User: How does the starting antibody Fv sit on its target, a DUF6922 domain-containing protein from Bacteroidota?

Target: MNELAISKKAFWDIDFTALDPERSALFIMQKVFNYGPWDDQIALLRYYGAERIKQEIVHATYLRESVISFLCTVLQLQKTDFECYSKKQSHPLPWPY

Starting design: VH: QVQLVQSGAEVKKPGSSVKVSCKASGGSFSEENMLISWVRQAPGQGLEWMGGIFPIIDLTNYAQKFQGRVTITADESTSTAYMELSSLRSEDTAVYYCARLTAKGVLDVWGQGTTVTVSS VL: DIQMTQSPSSVSTSVGDRVTITCRASQDILKYLAWYQQKPGKAPKLLIYDANKLQSGVPSRFSGSGSGTDFTLTISTLQPEDFATYYCQQHLNPPFTFGGGTKVDIK

Computed backbone of the complex, before any changes:
Amino acid sequence: MNELAISKKAFWDIDFTALDPERSALFIMQKVFNYGPWDDQIALLRYYGAERIKQEIVHATYLRESVISFLCTVLQLQKTDFECYSKKQSHPLPWPY
Amino acid sequence: QVQLVQSGAEVKKPGSSVKVSCKASGGSFSEENMLISWVRQAPGQGLEWMGGIFPIIDLTNYAQKFQGRVTITADESTSTAYMELSSLRSEDTAVYYCARLTAKGVLDVWGQGTTVTVSS
Amino acid sequence: DIQMTQSPSSVSTSVGDRVTITCRASQDILKYLAWYQQKPGKAPKLLIYDANKLQSGVPSRFSGSGSGTDFTLTISTLQPEDFATYYCQQHLNPPFTFGGGTKVDIK
């Protein structure tokens, strides 16, 4: 975080200055990929690297469909690798989208 | 708008290597956050994805079939991607395309193609 | 890998005809299906993505439908410039795989 600054835009509900990139990696990834500006998303890809992101992001509790598609394309992940994608498929919504 | 221009046709002998270039114009790799894929098409055959690169973070990926024989690189300063295929065989005779891969996984801008002929 | 099967492999048709091409995926790919047009000696051109969304600049006579495993490309009124080979591609998961193609020829 200190080497590559990210904005606080995705972190409306916490103290941004208290975030530790190593201890809160998944939380930061989930917030930034879902809600952060593109420059911050690129900063995460550079900072954490592809392998660390693949290890963490599959455990996210929520990711937008467009985020899952992007990460699959860039990181060679399958949509079924994501816990939140697999959970949604096994409990379909009661109405069409 | 964005165009991809590839290097010219090549005739190669078995066992050699070929390196094809793909230059973006009407936009740059960094300004457009381009992902570049390579797709080949053997004569009379369908399309086969080989691999790609996300130049802004220097991230490459390869189809398993080509792992170990293909090397994909990019030069951000010139907005040019390269695909090198080594240990060429006659069955590598094909047209090689570069294309922009969108975040959705579709190929929305294509280069004109580069014919590579491998003959003994 | 997700296998994509197109049918027919070719169709002979006339200007003004309605042409229908089908594509089947080996597993559920939801809406994540794209269609490309390729003319001899030219690169493929994206026509449709997300099964039914028309790419910018593509004529409205092209339309797509389907979800799950079965998809259709329709050309409502074939024009002379539409004689080409058409490919489907799944864009659910890498590796992104293509169908074998359908050649639309003049009768």

Advisor: The heavy chain (HC) covers a largely hydrophobic helical surface including target Trp38, Ile42, Phe70 and Val74. The light chain (LC) meets the more polar Glu65 and the Gln76 to Lys79 stretch. Numbering is sequential along each chain, and residues without an HC or LC label belong to the target. All structures and binding effects here are computed, not measured.

User: The first trial is HC Ile56Thr + HC Ala103Asp. HC Ile56 hydrogen-bonds to Arg46 through its backbone; HC Ala103 does likewise to Thr73 and packs against Phe70. How would you characterise the effect on binding?

Advisor: Very unfavourable: predicted binding suffers badly, and no reliable pose emerges. Both mutations add polarity near hydrophobic surface, but either could be responsible.

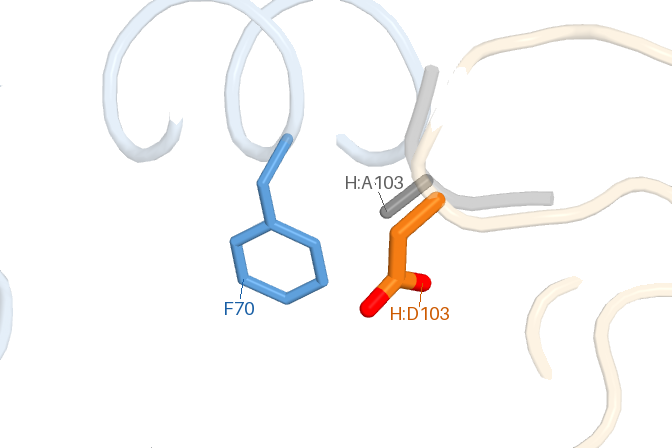
HC Ala103Asp near Phe70, overlaid on the baseline pose, with old side chains gray, new ones orange and target residues blue. Only one of the repeated predictions is pictured each time, with dashes for its possible hydrogen bonds; the text goes by what most predictions agree on, which may be fewer bonds.

User: HC Leu101 and LC Phe96 both rest on Thr73. Does HC Leu101Val + HC Ala103Val + LC Phe96Ile disrupt association?

Advisor: No, predicted association is essentially unaffected, so the baseline, the best design so far, stays. HC Val103 keeps alanine's contacts, HC Val101 only grazes Thr73, and LC Ile96 has no consistent contact. Close packing on Thr73 seems dispensable.

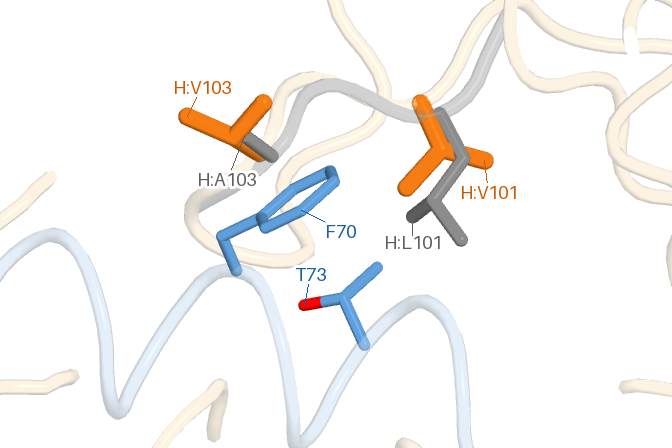
HC Ala103Val + HC Leu101Val with Phe70 and Thr73.

User: HC Asn33 packs against and hydrogen-bonds to Trp38. Does HC Asn33Lys + HC Ala103Asp hurt or help?

Advisor: Neither, as modelled, and the pair is set aside. HC Lys33 lies against Trp38 and Phe70, its long stem perhaps making up for the lost bond. HC Asp103 packs on Phe70 and bonds to it backbone to backbone. Aspartate can therefore fit, which casts suspicion on HC Thr56 in the first trial.

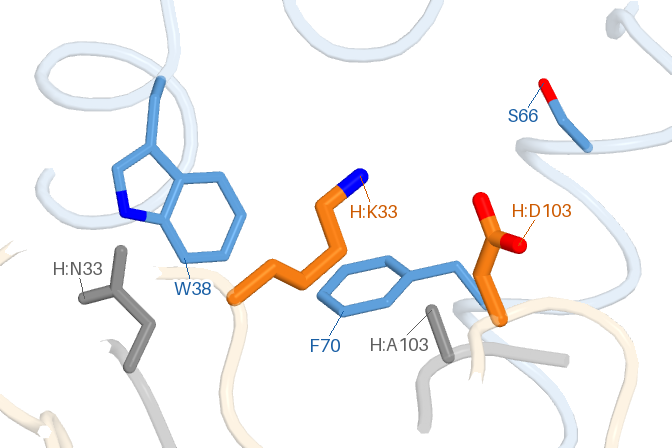
HC Ala103Asp + HC Asn33Lys with Trp38, Ser66 and Phe70.

User: HC Phe54 spans Trp38, Ile42 and Val74, while HC Asn61 touches Gln76. Characterise HC Phe54Leu + HC Asn61Glu.

Advisor: Strongly unfavourable: computed binding falls sharply, with no dependable placement. Leucine may be too small to bridge that hydrophobic patch, though the added charge could also matter.

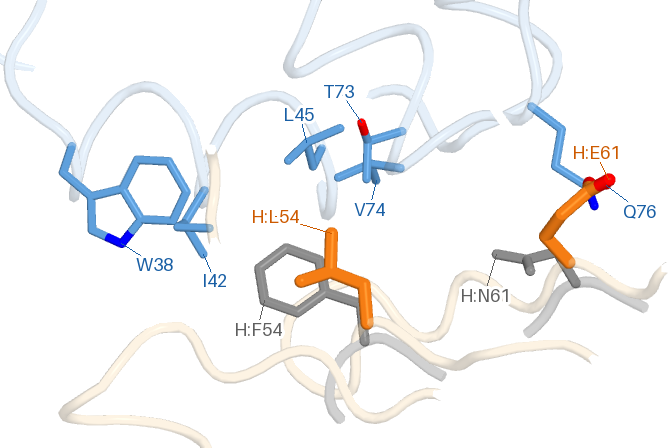
HC Phe54Leu + HC Asn61Glu overlaid on the baseline pose, with Trp38, Ile42, Val74 and Gln76.

User: LC Asn93 packs on Gln78 and hydrogen-bonds to it and to the Lys79 backbone. Does HC Ile56Val + HC Leu101Ile + LC Asn93Pro, which also revisits the Arg46 and Thr73 contacts, disrupt association?

Advisor: Yes, predicted association is severely disrupted and the pose is uncertain. Proline cannot donate hydrogen bonds and may distort the loop, although HC Ile56 is also replaced again.

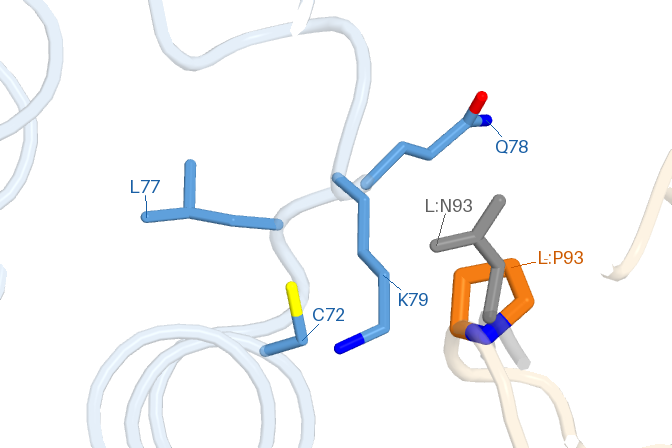
LC Asn93Pro with Cys72, Leu77, Gln78 and Lys79.

User: LC Leu92 packs on Lys79, LC Pro94 on Cys72 and Gln76, and their backbones bond to Lys79 and Gln78 respectively. Say whether LC Leu92Val + LC Pro94Met hurts or helps.

Advisor: It hurts predicted binding greatly, leaving no trustworthy pose. Backbone bonds depend on loop shape, which losing proline's rigidity or adding a branched valine could alter.

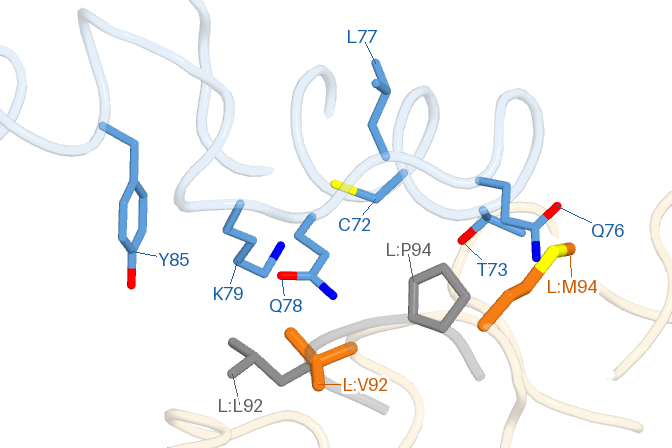
LC Pro94Met + LC Leu92Val with Cys72, Gln76, Gln78 and Lys79.

User: HC Thr102 only brushes Thr73, and LC Asn93 holds Gln78 and Lys79. Characterise HC Thr102Tyr + LC Asn93Gln.

Advisor: Unfavourable: modelled binding suffers, and the placement is unreliable. Tyrosine may crowd the site, or glutamine's longer reach may misplace the amide.

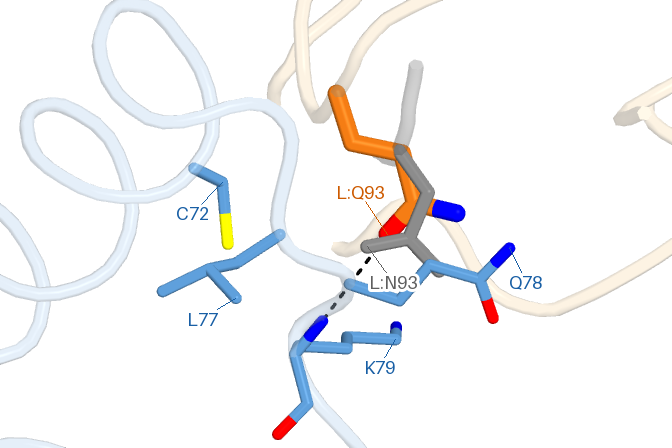
LC Asn93Gln with Cys72, Leu77, Gln78 and Lys79.

User: HC Leu35 hardly reaches Thr73 and Val74. Does HC Leu35Ile + LC Asn93Gly, removing that same amide, disrupt association?

Advisor: No, predicted association is promoted, and this becomes the baseline. HC Ile35 packs on Val74, and LC Gly93 bonds to Gln78 through its backbone. LC Leu30 and LC Tyr32 now reach Tyr85, and the LC His91 backbone bonds to Lys79, while some packing on Arg46, Cys72 and Thr73 goes. Better hydrophobic fit or a more flexible loop could explain the gain.

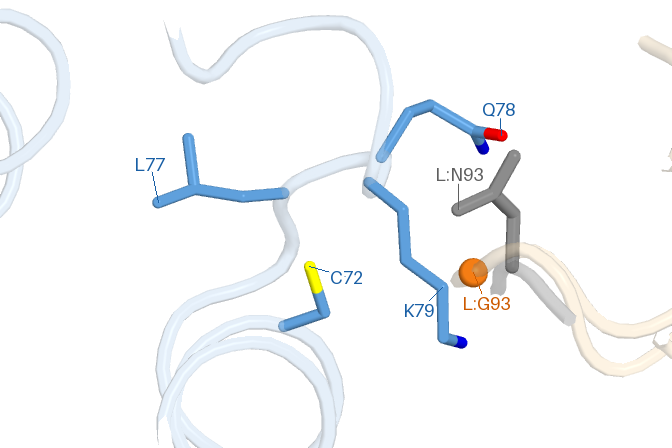
LC Asn93Gly with Cys72, Leu77, Gln78 and Lys79.

User: LC Tyr32 now hydrogen-bonds to Glu65 and Tyr85 and packs on Lys79 and Tyr85; HC Ala103 still meets Phe70 and Thr73. Does HC Ala103Gly + LC Tyr32Lys hurt or help?

Advisor: It is expected to hurt considerably, and no clear pose forms. Lysine might suit Glu65, but it lacks the ring and brings positive charge near Lys79. Glycine may also loosen the HC loop.

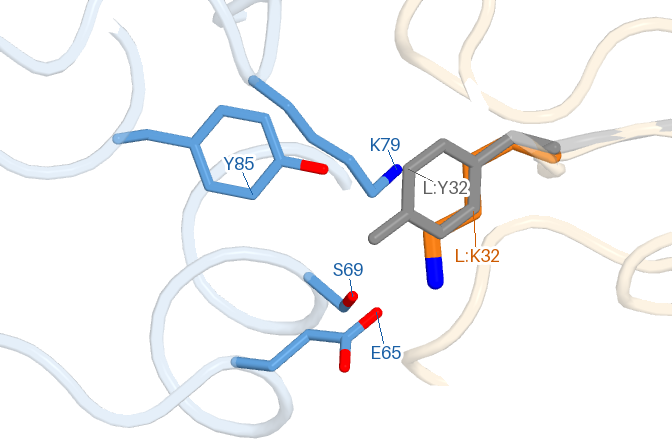
LC Tyr32Lys overlaid on the baseline pose, with Glu65, Ser69, Lys79 and Tyr85.

User: HC Asn61 touches Gln76 and bonds to the Val74 backbone. LC Leu92 packs on Gln78 and Lys79, with backbone bonds to the latter. Characterise HC Asn61Lys + LC Leu92Gln.

Advisor: Highly unfavourable: predicted binding drops steeply, without a credible pose. HC position 61 may lack room for a long side chain, though the glutamine's part is unresolved.

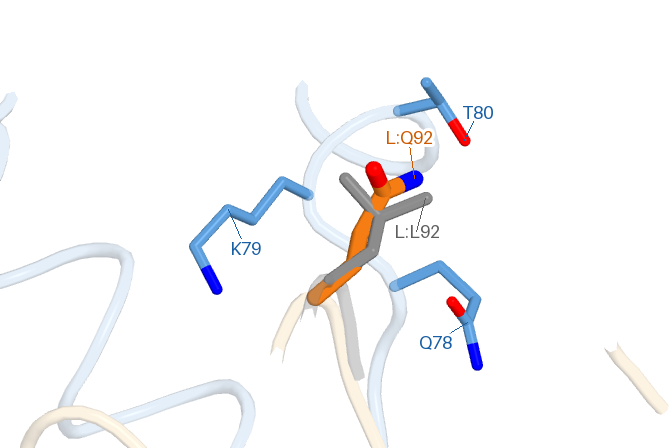
LC Leu92Gln with Gln78, Lys79 and Thr80.

User: LC Pro94 still packs on Gln76 and bonds to Gln78. Does HC Asn61Leu + LC Pro94Leu, with the same asparagine replaced, disrupt association?

Advisor: Yes, severely in the prediction, with the pose in doubt. Leucine offers neither asparagine's hydrogen bonding nor proline's rigidity, and either loss could suffice.

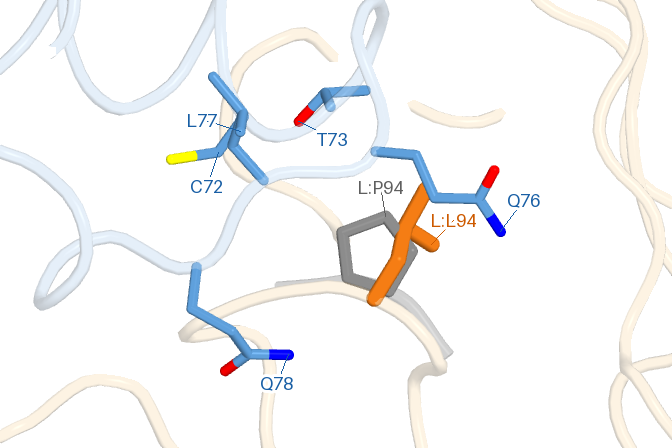
LC Pro94Leu overlaid on the baseline pose, with Cys72, Gln76 and Gln78.

User: HC Asn33 meets Trp38, HC Gly105 skims Thr73, and LC Leu92 lies along Gln78 and Lys79. Say whether HC Asn33Ser + HC Gly105Thr + LC Leu92Ser hurts or helps.

Advisor: Neither: predicted binding is about level, so the baseline stands. The pose shifts, with HC Ser33 against Trp38 and Ile42, HC Thr105 against Phe70, and LC Ser92 hydrogen-bonded to Ser69 and Lys79. These gains may offset losses such as the HC Ile56 bond to Arg46.

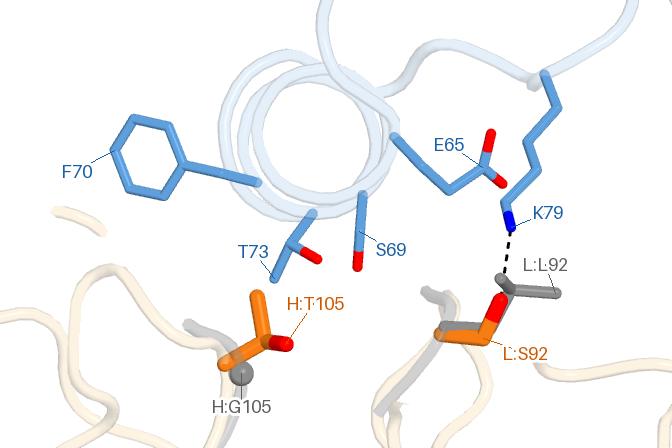
LC Leu92Ser + HC Gly105Thr with Ser69, Phe70, Thr73 and Lys79, the old binder overlaid on the new pose.

User: Characterise HC Gly105Ser + LC Tyr32Glu + LC Pro94Asn. The glycine is near Thr73, the tyrosine engages Glu65, Lys79 and Tyr85, and the proline meets Gln76 and Gln78.

Advisor: Very unfavourable: computed binding suffers heavily. In a shifted pose, HC Ser105 bonds to Thr73 and LC Asn94 keeps the backbone bond to Gln78. However, LC Glu32 has no lasting contact, and the salt bridge from LC Lys31 to Glu65 disappears. Repulsion from Glu65 is a plausible contributor.

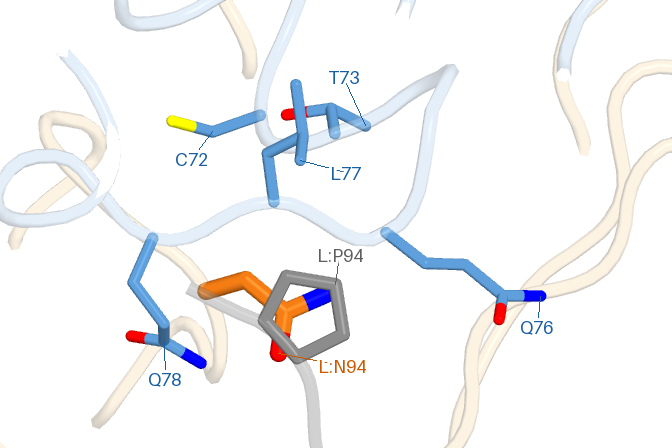
LC Pro94Asn with Cys72, Gln76 and Gln78.

User: HC Ile57 rests on Ile42 and Leu45, and HC Leu59 on Val74. Does HC Ile57Leu + HC Leu59Pro disrupt association?

Advisor: Yes, modelled association is badly disrupted, and no convincing pose remains. Proline may bend the segment facing the hydrophobic patch, though leucine's different shape could contribute.

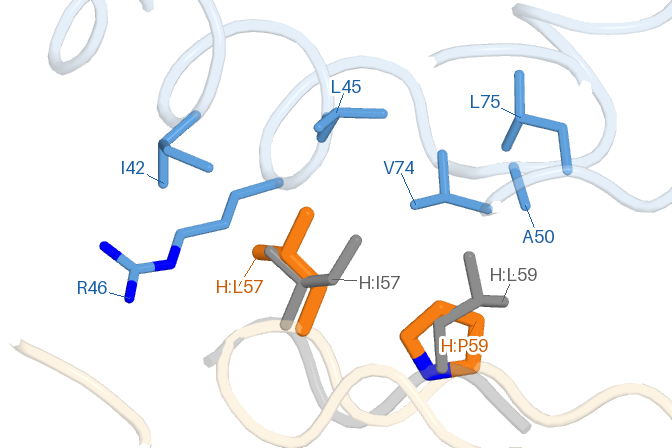
HC Ile57Leu + HC Leu59Pro overlaid on the baseline pose, with Ile42, Leu45 and Val74.

User: Does HC Asn33Lys + HC Ala103Asp + LC Leu92Phe hurt or help? The old residues contact Trp38, Phe70 and Thr73, and Gln78 and Lys79, respectively.

Advisor: It helps predicted binding, and all three carry forward. HC Lys33 packs on Trp38, HC Asp103 adds a backbone bond to Phe70, and LC Phe92 packs on Lys79, keeping a backbone bond. Packing on Cys72 and Thr73 returns, though hydrogen bonds to Val74, Lys79 and Tyr85 are lost elsewhere. The HC pair was neutral earlier, hinting that the ring matters, but that was on a different baseline.

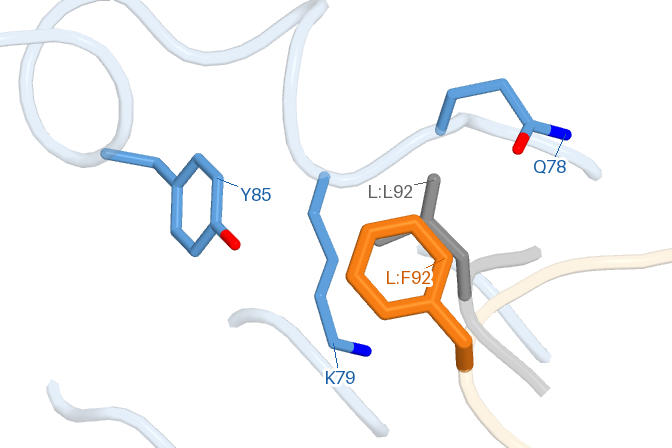
LC Leu92Phe with Gln78, Lys79 and Tyr85.

User: LC Leu30 packs on Tyr85, and LC Gly93 now scarcely touches Gln78. Characterise LC Leu30Asp + LC Gly93Asn.

Advisor: Favourable: predicted binding improves, giving a new baseline. LC Asp30 hydrogen-bonds to Tyr85, and the restored LC Asn93 regains its bonds to Gln78 and the Lys79 backbone. Together these probably outweigh LC Asp50 coming near the like-charged Glu65. Glycine was evidently not essential to a good fit.

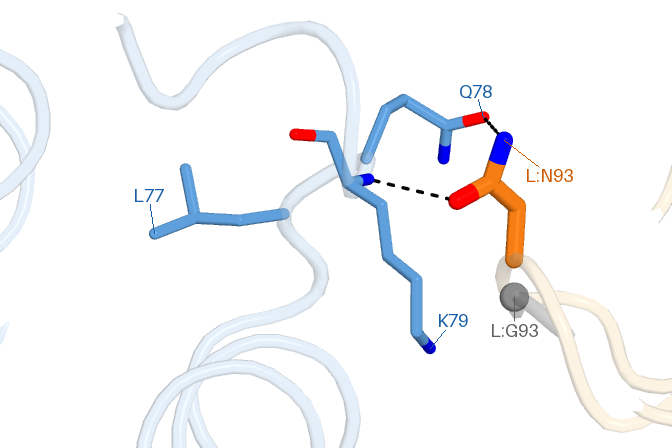
LC Gly93Asn with Leu77, Gln78 and Lys79.

User: LC Phe92 now packs on Lys79 and Tyr85, with a backbone bond to Lys79, beside that restored asparagine. Does LC Phe92Leu + LC Asn93Gln disrupt association?

Advisor: Yes, predicted association is greatly weakened. The new residues only pack, on Lys79 and Gln78 respectively; their hydrogen bonds go, as does that from LC Pro94 to Gln78. Leucine served in earlier baselines, while glutamine features in two losing trials, so its extra length is the likelier cause.

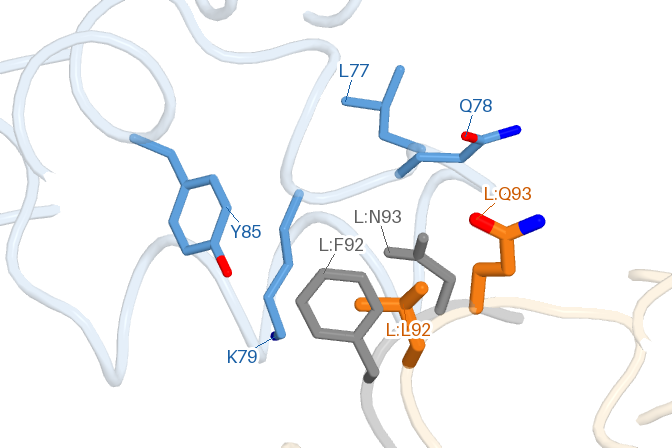
LC Asn93Gln + LC Phe92Leu with Gln78, Lys79 and Tyr85.

User: Which design comes out best overall?

Advisor: The one carrying HC Asn33Lys + HC Leu35Ile + HC Ala103Asp + LC Leu30Asp + LC Leu92Phe. It is predicted to bind far better than the start, with a confidently modelled interface.

Final design: VH: QVQLVQSGAEVKKPGSSVKVSCKASGGSFSEEKMIISWVRQAPGQGLEWMGGIFPIIDLTNYAQKFQGRVTITADESTSTAYMELSSLRSEDTAVYYCARLTDKGVLDVWGQGTTVTVSS VL: DIQMTQSPSSVSTSVGDRVTITCRASQDIDKYLAWYQQKPGKAPKLLIYDANKLQSGVPSRFSGSGSGTDFTLTISTLQPEDFATYYCQQHFNPPFTFGGGTKVDIK

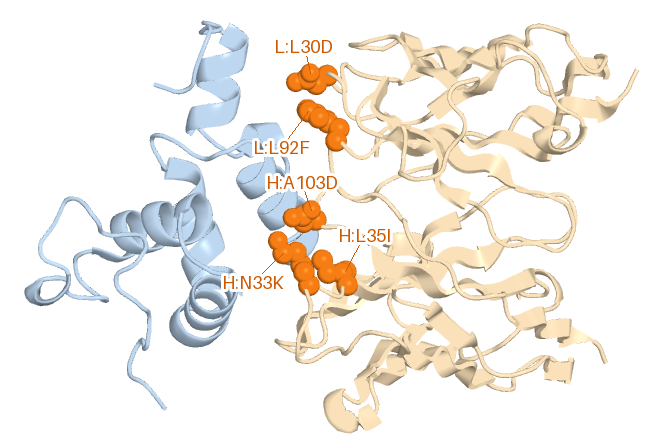
The whole final complex, target pale blue and binder pale orange, with side chains that differ from the start as orange spheres.

User: What does this target want from a binder?

Advisor: The predictions favour hydrophobic cover for Trp38, Ile42, Leu45, Phe70 and Val74, supplied by aromatic HC Phe54 and aliphatic HC Ile56, Ile57 and Leu59. HC positions 33 and 103 accept varied side chains, including charged ones.

On the polar side, they favour LC Lys31 and Tyr32 at Glu65, a hydrogen-bond partner such as LC Asp30 for Tyr85, and a loop shaped to bond with Gln78 and Lys79: aromatic LC Phe92, short LC Asn93 and rigid LC Pro94.

They disfavour charge at LC 32, glutamine at LC 93, proline at LC 93 or HC 59, and replacing HC Phe54, HC Ile56, HC Asn61 or LC Pro94. Every trial combines mutations, so these single-position preferences remain inferences.